Client: This site mixes greasy side chains with charged and polar ones, mostly on helices. How does a nanobody cover the former without stranding the latter away from water? The target is the Antitoxin VbhA domain-containing protein from Sphingobium, possibly just one domain of it.

Target sequence: MPLSDWELWACAQQVIKQHGAKAPLHLASRIGELATAGDLDGVQTWKAIAERVDQLMDYRAGRPLSKQ

Starting nanobody: QVQLQESGGGLVQPGGSLRLSCAASGSVDGIINMGWYRQAPGKQREQVATISSEGITNYADSVKGRFTISRDNAKNTVYLQMNSLKPEDTAVYYCNALVLSPSGYFYSSWGQGTQVTVSS

Modelled complex:
Amino acid sequence: MPLSDWELWACAQQVIKQHGAKAPLHLASRIGELATAGDLDGVQTWKAIAERVDQLMDYRAGRPLSKQ
Amino acid sequence: QVQLQESGGGLVQPGGSLRLSCAASGSVDGIINMGWYRQAPGKQREQVATISSEGITNYADSVKGRFTISRDNAKNTVYLQMNSLKPEDTAVYYCNALVLSPSGYFYSSWGQGTQVTVSS
């Protein structure tokens, strides 16, 4: 089953927890491995995680959060 | 592998309360998210509530304000407190865990489900 939006945010937070400032490098490496293996569903999933990681890291850089 | 055991289901009158429990065992270090799903007869399975390893909770609009998810990290157990129950809450409730394996893949483990019936 594809990951829900709630699950994708949980994955993004875990990636940042594990890799810190190196999260973008980890994501690029993981996506590259999946693409080389021909796992297109895996590539799509990890790109969705990467988008959420980018948003969370923009927040840490002081960009204001969106209003509710 | 992660194994999930639900408990706490049953028959209750409208307006009543139930508390579901889901205990995780096995390779629990990789759990990043746990939650409850439900499936009523003739319907697709839907997300009800989730809680991340960081404690972030999410709720379906249909249960917001009535249901509360919580976690006991020491016991690897998640609870769903269900208040103000309605007949439309009648379903089989499934516990789910989202797990990140040591090899870097995500997978889900599911419990066998526990029946909740809300009827007068």

Consultant: The structures and outcomes here are all predictions, with no affinity measurements behind them. Numbering runs sequentially along each chain rather than by an antibody scheme. Substitutions are always in the binder, and each trial is compared with the current lead, initially the starting nanobody.

Client: What happens with N33M+I56Y, in CDR1 and CDR2? The starting design has no reliable placement on the target, so the old contacts are unknown.

Consultant: Predicted binding is weaker, and the start remains the current lead. The variant cannot be placed reliably either, so contacts offer no explanation.

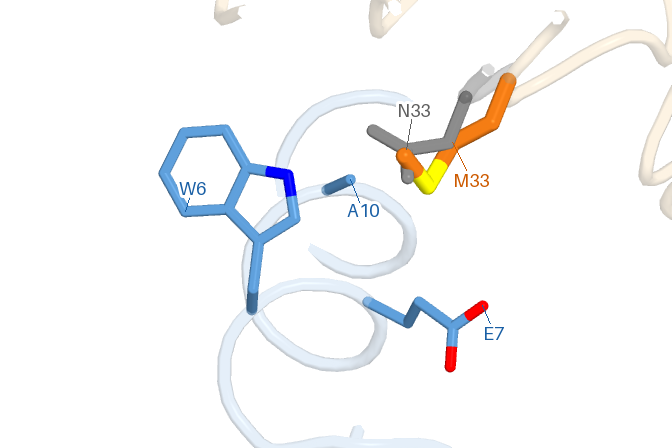
N33M near target W6, E7 and A10, with the old side chain gray, the new one orange and target residues blue. Only one of the repeated predictions is pictured each time, with dashes for its possible hydrogen bonds; the discussion ignores those that don't recur across predictions.

Client: And G104L, in CDR3, where the glycine likewise has no known partners?

Consultant: A large predicted gain makes this the current lead. The complex is now well defined, with L104 nestled among target V15, H26, L27, R30 and W46 and making a backbone hydrogen bond to R30. Leucine probably anchors the loop by filling a hydrophobic pocket that glycine cannot.

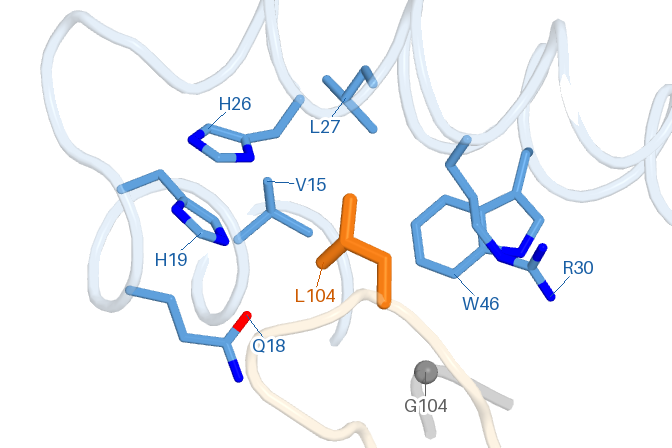
G104L with target V15, H26, L27, R30 and W46.

Client: What about L100F+S101Q, in CDR3? L100 contacts target C11, Q14 and W46, with a backbone hydrogen bond to Q18, which binder S101 only grazes.

Consultant: Predicted binding is much weaker. F100 adds contact with target V15 and Q18 but loses the hydrogen bond, while Q101 stays peripheral. Binder D29 also loses its backbone bond to target Q14. The ring may displace the loop, though either substitution could contribute.

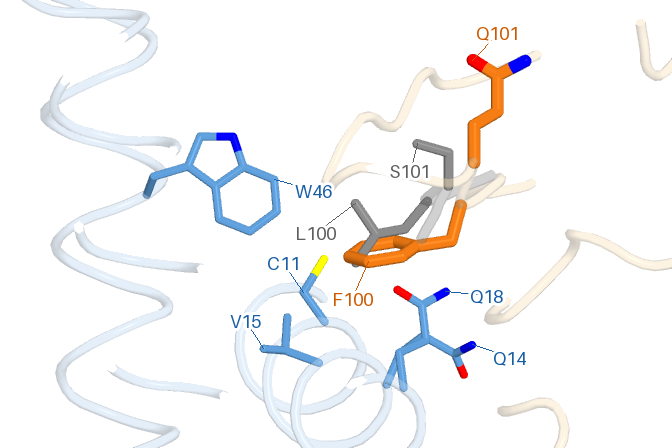
L100F+S101Q with target C11, Q14, V15, Q18 and W46.

Client: How does S52F+S108R fare? Neither serine, in CDR2 and CDR3 respectively, has a lasting target contact.

Consultant: The predicted effect is positive, and both join the current lead. F52 lies against target W6, E7 and A10, while R108 meets target M1 and forms a salt bridge with E7. Surface burial and charge pairing probably help, but their shares cannot be separated.

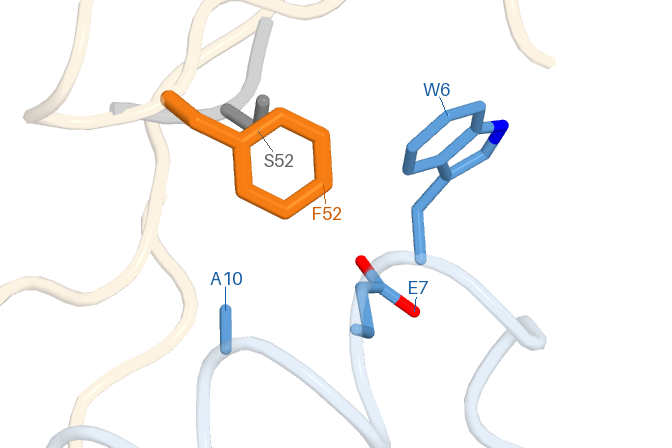
S52F with target W6, E7 and A10.

Client: What about S101G+R108M? S101 skims target Q18, and R108 engages target M1 and E7.

Consultant: That brings a large predicted loss. G101 still skims Q18, but M108 has no stable partner. Losing the salt bridge is a likely cause, and glycine may also loosen the loop.

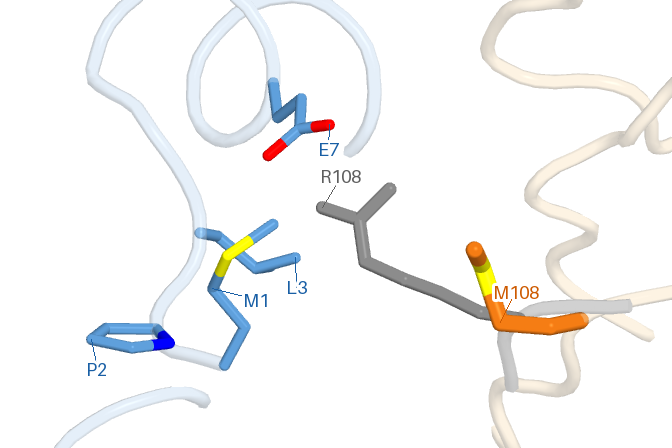
R108M with target M1, P2, L3 and E7.

Client: And L104F+Y105L? L104 occupies its pocket, while its CDR3 neighbour Y105 rests against target R30 and hydrogen-bonds to it.

Consultant: This variant is predicted to bind far more weakly. F104 keeps the pocket contacts and adds target H19, but L105 loses R30 and merely brushes target W46. Crowding by the ring, loss of the tyrosine, or both could be responsible.

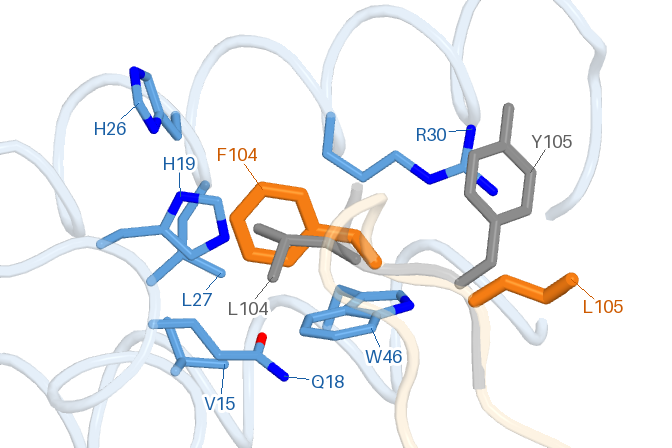
L104F+Y105L with target H19, R30 and W46.

Client: What does L98A+L104M do? L98, in CDR3, touches target L3 and E7, and L104 sits in the pocket.

Consultant: Predicted binding is about unchanged, so the current lead stays. M104 reproduces leucine's contacts, while A98 hardly reaches target E7. Flexible, nonpolar methionine seems a reasonable stand-in, although opposing effects could be cancelling.

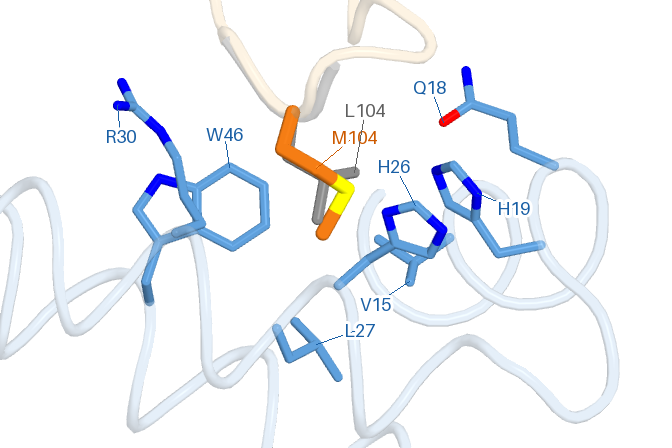
L104M with target V15, H26, L27, R30 and W46.

Client: How about I32F+L98Y? I32, in CDR1, lies against target A10, C11 and Q14, and L98 against target L3 and E7.

Consultant: The predicted effect is strongly negative. F32 trades target Q14 for E7, Y98 keeps only L3, and binder F52 loses target A10. Two added rings may be too bulky for this stretch of helix.

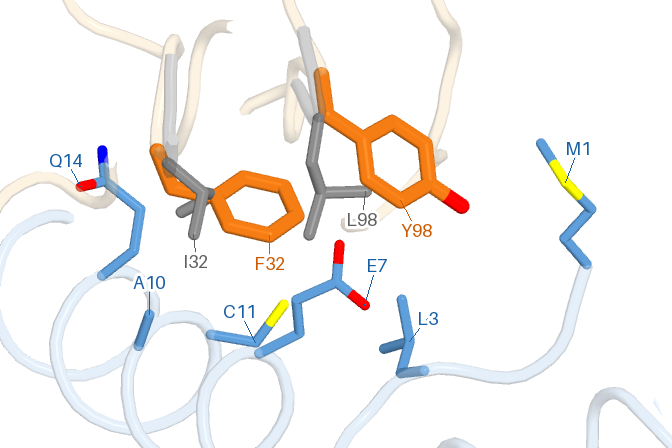
I32F+L98Y with target L3, E7, A10, C11 and Q14.

Client: And F52E+R108Q? F52 covers target W6, E7 and A10, while R108 touches target M1 and pairs with E7.

Consultant: Predicted binding is weaker. E52 just grazes A10, and Q108 just grazes M1. The likely costs are the lost aromatic cover and salt bridge, perhaps with repulsion between the new glutamate and target E7.

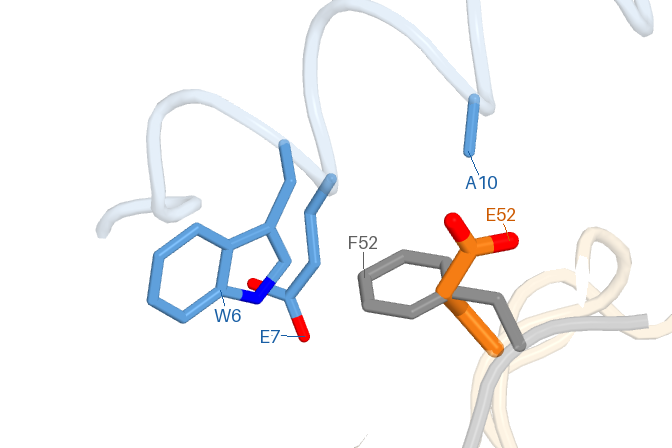
F52E with target W6, E7 and A10.

Client: What about P102S+L104Q? P102, in CDR3, has a backbone hydrogen bond to target H19, and L104 fills the pocket.

Consultant: The result is a predicted loss. S102 keeps the backbone bond. Q104 gains a hydrogen bond to target H19 but leaves V15, H26 and L27, suggesting that a polar bond does not repay the lost hydrophobic contact.

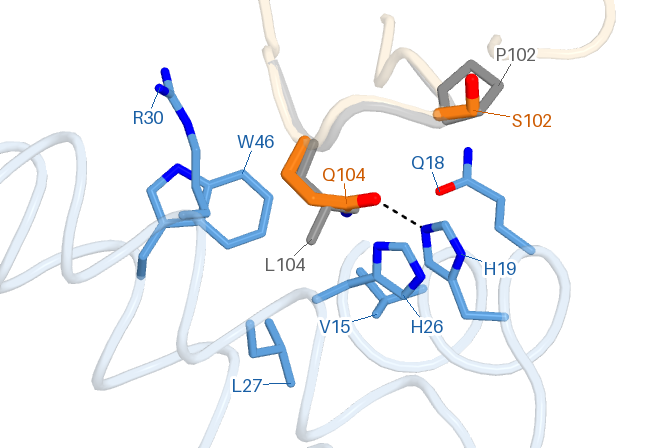
P102S+L104Q with target V15, H19, H26 and L27.

Client: How does L104S+Y105M fare? L104 reaches the pocket's V15 and L27, and both old residues contact target R30.

Consultant: It is predicted to bind more weakly. S104 hydrogen-bonds to target H26 but no longer reaches V15 or L27, and M105 scarcely meets R30. An underfilled pocket and the missing tyrosine contacts may both matter.

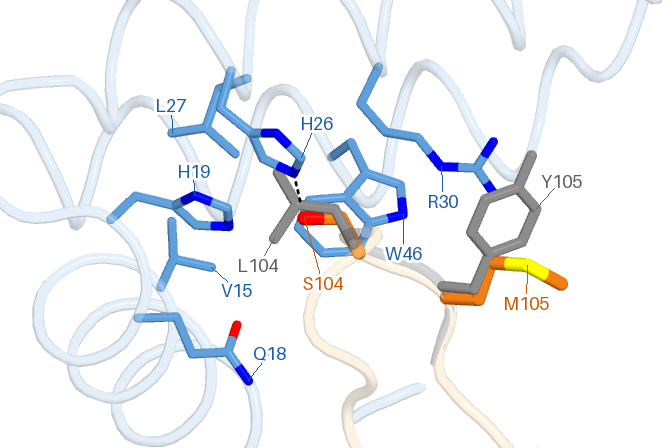
L104S+Y105M with target V15, H26, L27 and R30.

Client: What about L100F alone? The leucine still touches target C11, Q14 and W46, with its backbone bond to Q18.

Consultant: The predicted effect is negative. F100 again adds target V15 and Q18 contacts at the expense of that bond, and binder Y105 lets go of target R30. This isolates phenylalanine as unfavorable, probably because its bulk shifts the loop.

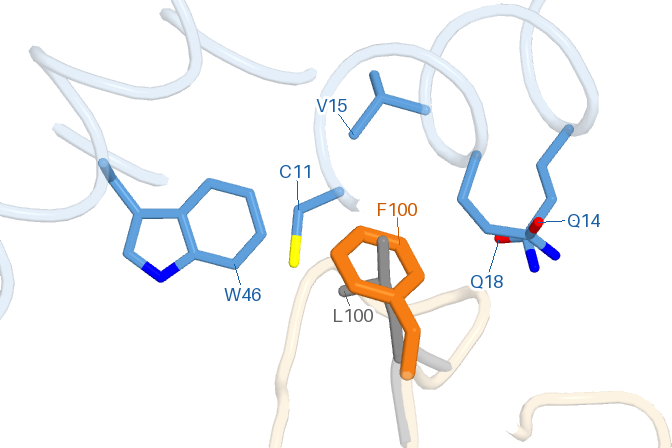
L100F with target C11, Q14, V15, Q18 and W46.

Client: And S101T+P102W? S101 brushes target Q18, and P102 has its backbone bond to target H19.

Consultant: Predicted binding is stronger, so both enter the current lead. T101 makes a backbone hydrogen bond to Q18, while W102 keeps the H19 bond and lies across Q18 and H19. The indole may bury more surface while threonine steadies the backbone, but neither is tested alone.

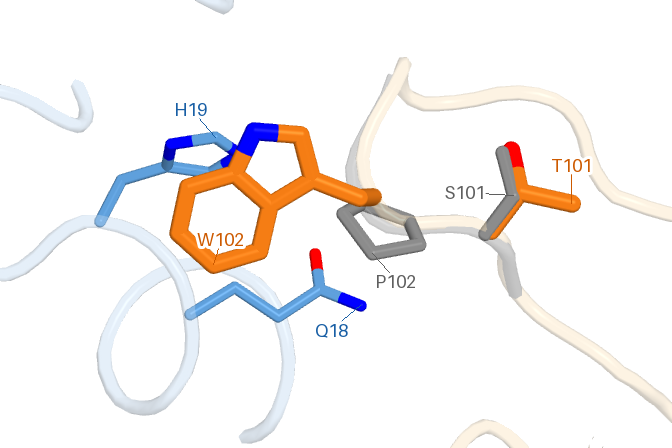
S101T+P102W with target Q18 and H19.

Client: What does L100F+S103D do? L100 has the same partners as before, and S103, in CDR3, lightly touches target R30.

Consultant: It gives a large predicted loss. F100 again forfeits the backbone bond to target Q18, and binder D29 loses its bond to target Q14. D103 finds no lasting partner despite R30's opposite charge, so it apparently does nothing to offset the ring.

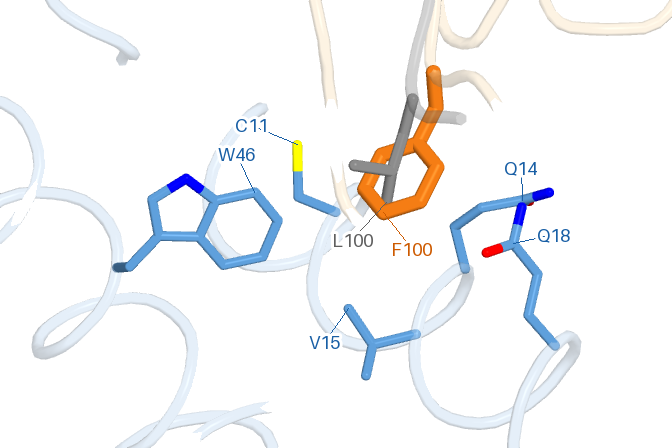
L100F with target C11, Q14, Q18 and W46.

Client: How about G30N+F52I? G30, in CDR1, skims target Q14, and F52 spans target W6, E7 and A10.

Consultant: Predicted binding is weaker. N30 only brushes target Q14 and Q18, and I52 retains just W6. A branched side chain probably covers this patch less well than a flat ring.

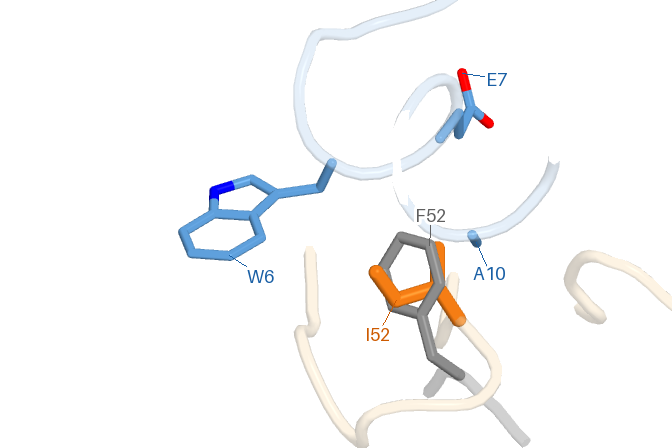
F52I with target W6, E7 and A10.

Client: And I32E+L104N? I32 contacts target A10, C11 and Q14, while L104 holds the pocket.

Consultant: The predicted loss is large, and the binder can no longer be placed reliably. There are no new contacts to interpret, but making two hydrophobic anchors polar plausibly undermines the interface.

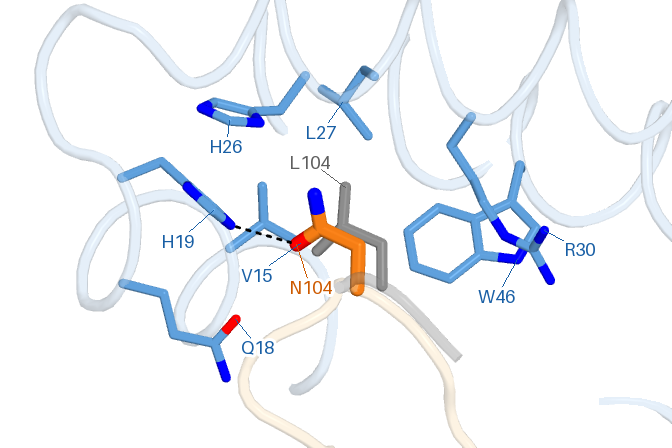
L104N with target V15, H26, L27, R30 and W46.

Client: What about W102L+L104E? W102 covers target Q18 and H19, beside L104 in its pocket.

Consultant: This is predicted to bind much more weakly. L102 keeps Q18 and the backbone bond but stops covering H19. E104 hydrogen-bonds to target H19, loses V15 and L27, and forms no salt bridge with R30. Burying an unpaired charge is probably costly.

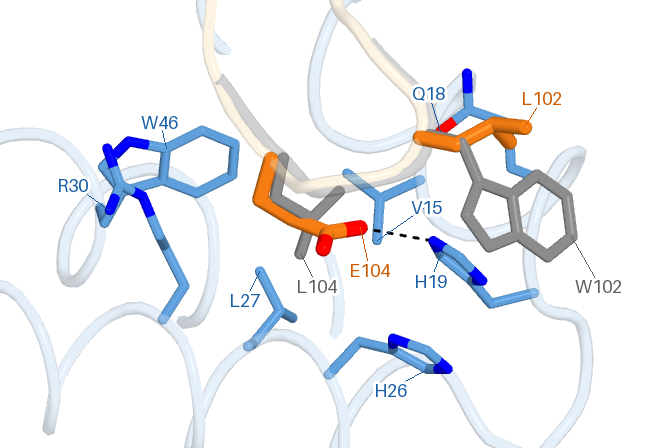
W102L+L104E with target V15, Q18, H19, L27 and R30.

Client: Which design comes out best overall?

Consultant: The one carrying S52F+S101T+P102W+L104's parent substitution G104L, together with S108R. It has a confidently modelled interface and is predicted to bind far more tightly than the start.

Final sequence: QVQLQESGGGLVQPGGSLRLSCAASGSVDGIINMGWYRQAPGKQREQVATIFSEGITNYADSVKGRFTISRDNAKNTVYLQMNSLKPEDTAVYYCNALVLTWSLYFYRSWGQGTQVTVSS

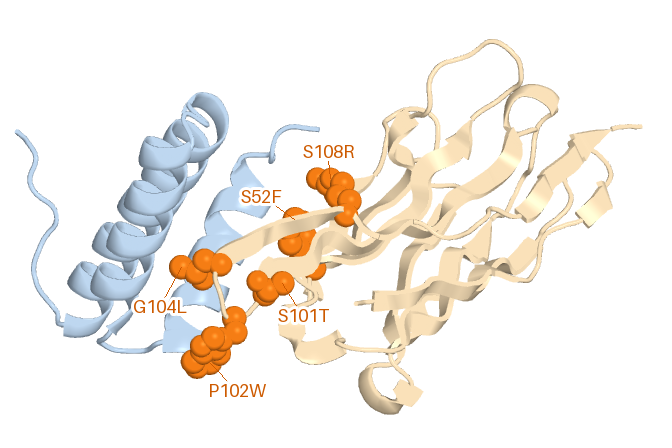
The final complex, with the target pale blue, the binder pale orange and side chains that differ from the start as orange spheres.

Client: So what does this target want from a binder?

Consultant: Above all, the predictions favor a medium-sized nonpolar side chain at binder position 104, leucine or perhaps methionine, in the pocket of target V15, H26, L27, R30 and W46. They favor aliphatic I32 and L100 against target C11 and Q14, aromatic F52 over target W6 and A10, and positively charged R108 beside target E7. Binder T101 and W102 together suit target Q18 and H19, with Y105 against target R30.

They disfavor phenylalanine at 100, whose extra contacts come at the price of a backbone hydrogen bond. With less certainty, since the substitutions come in pairs, they also argue against polar or acidic residues at 104, added rings at 32, 98 or 104, and removing the ring at 52 or the charge at 108.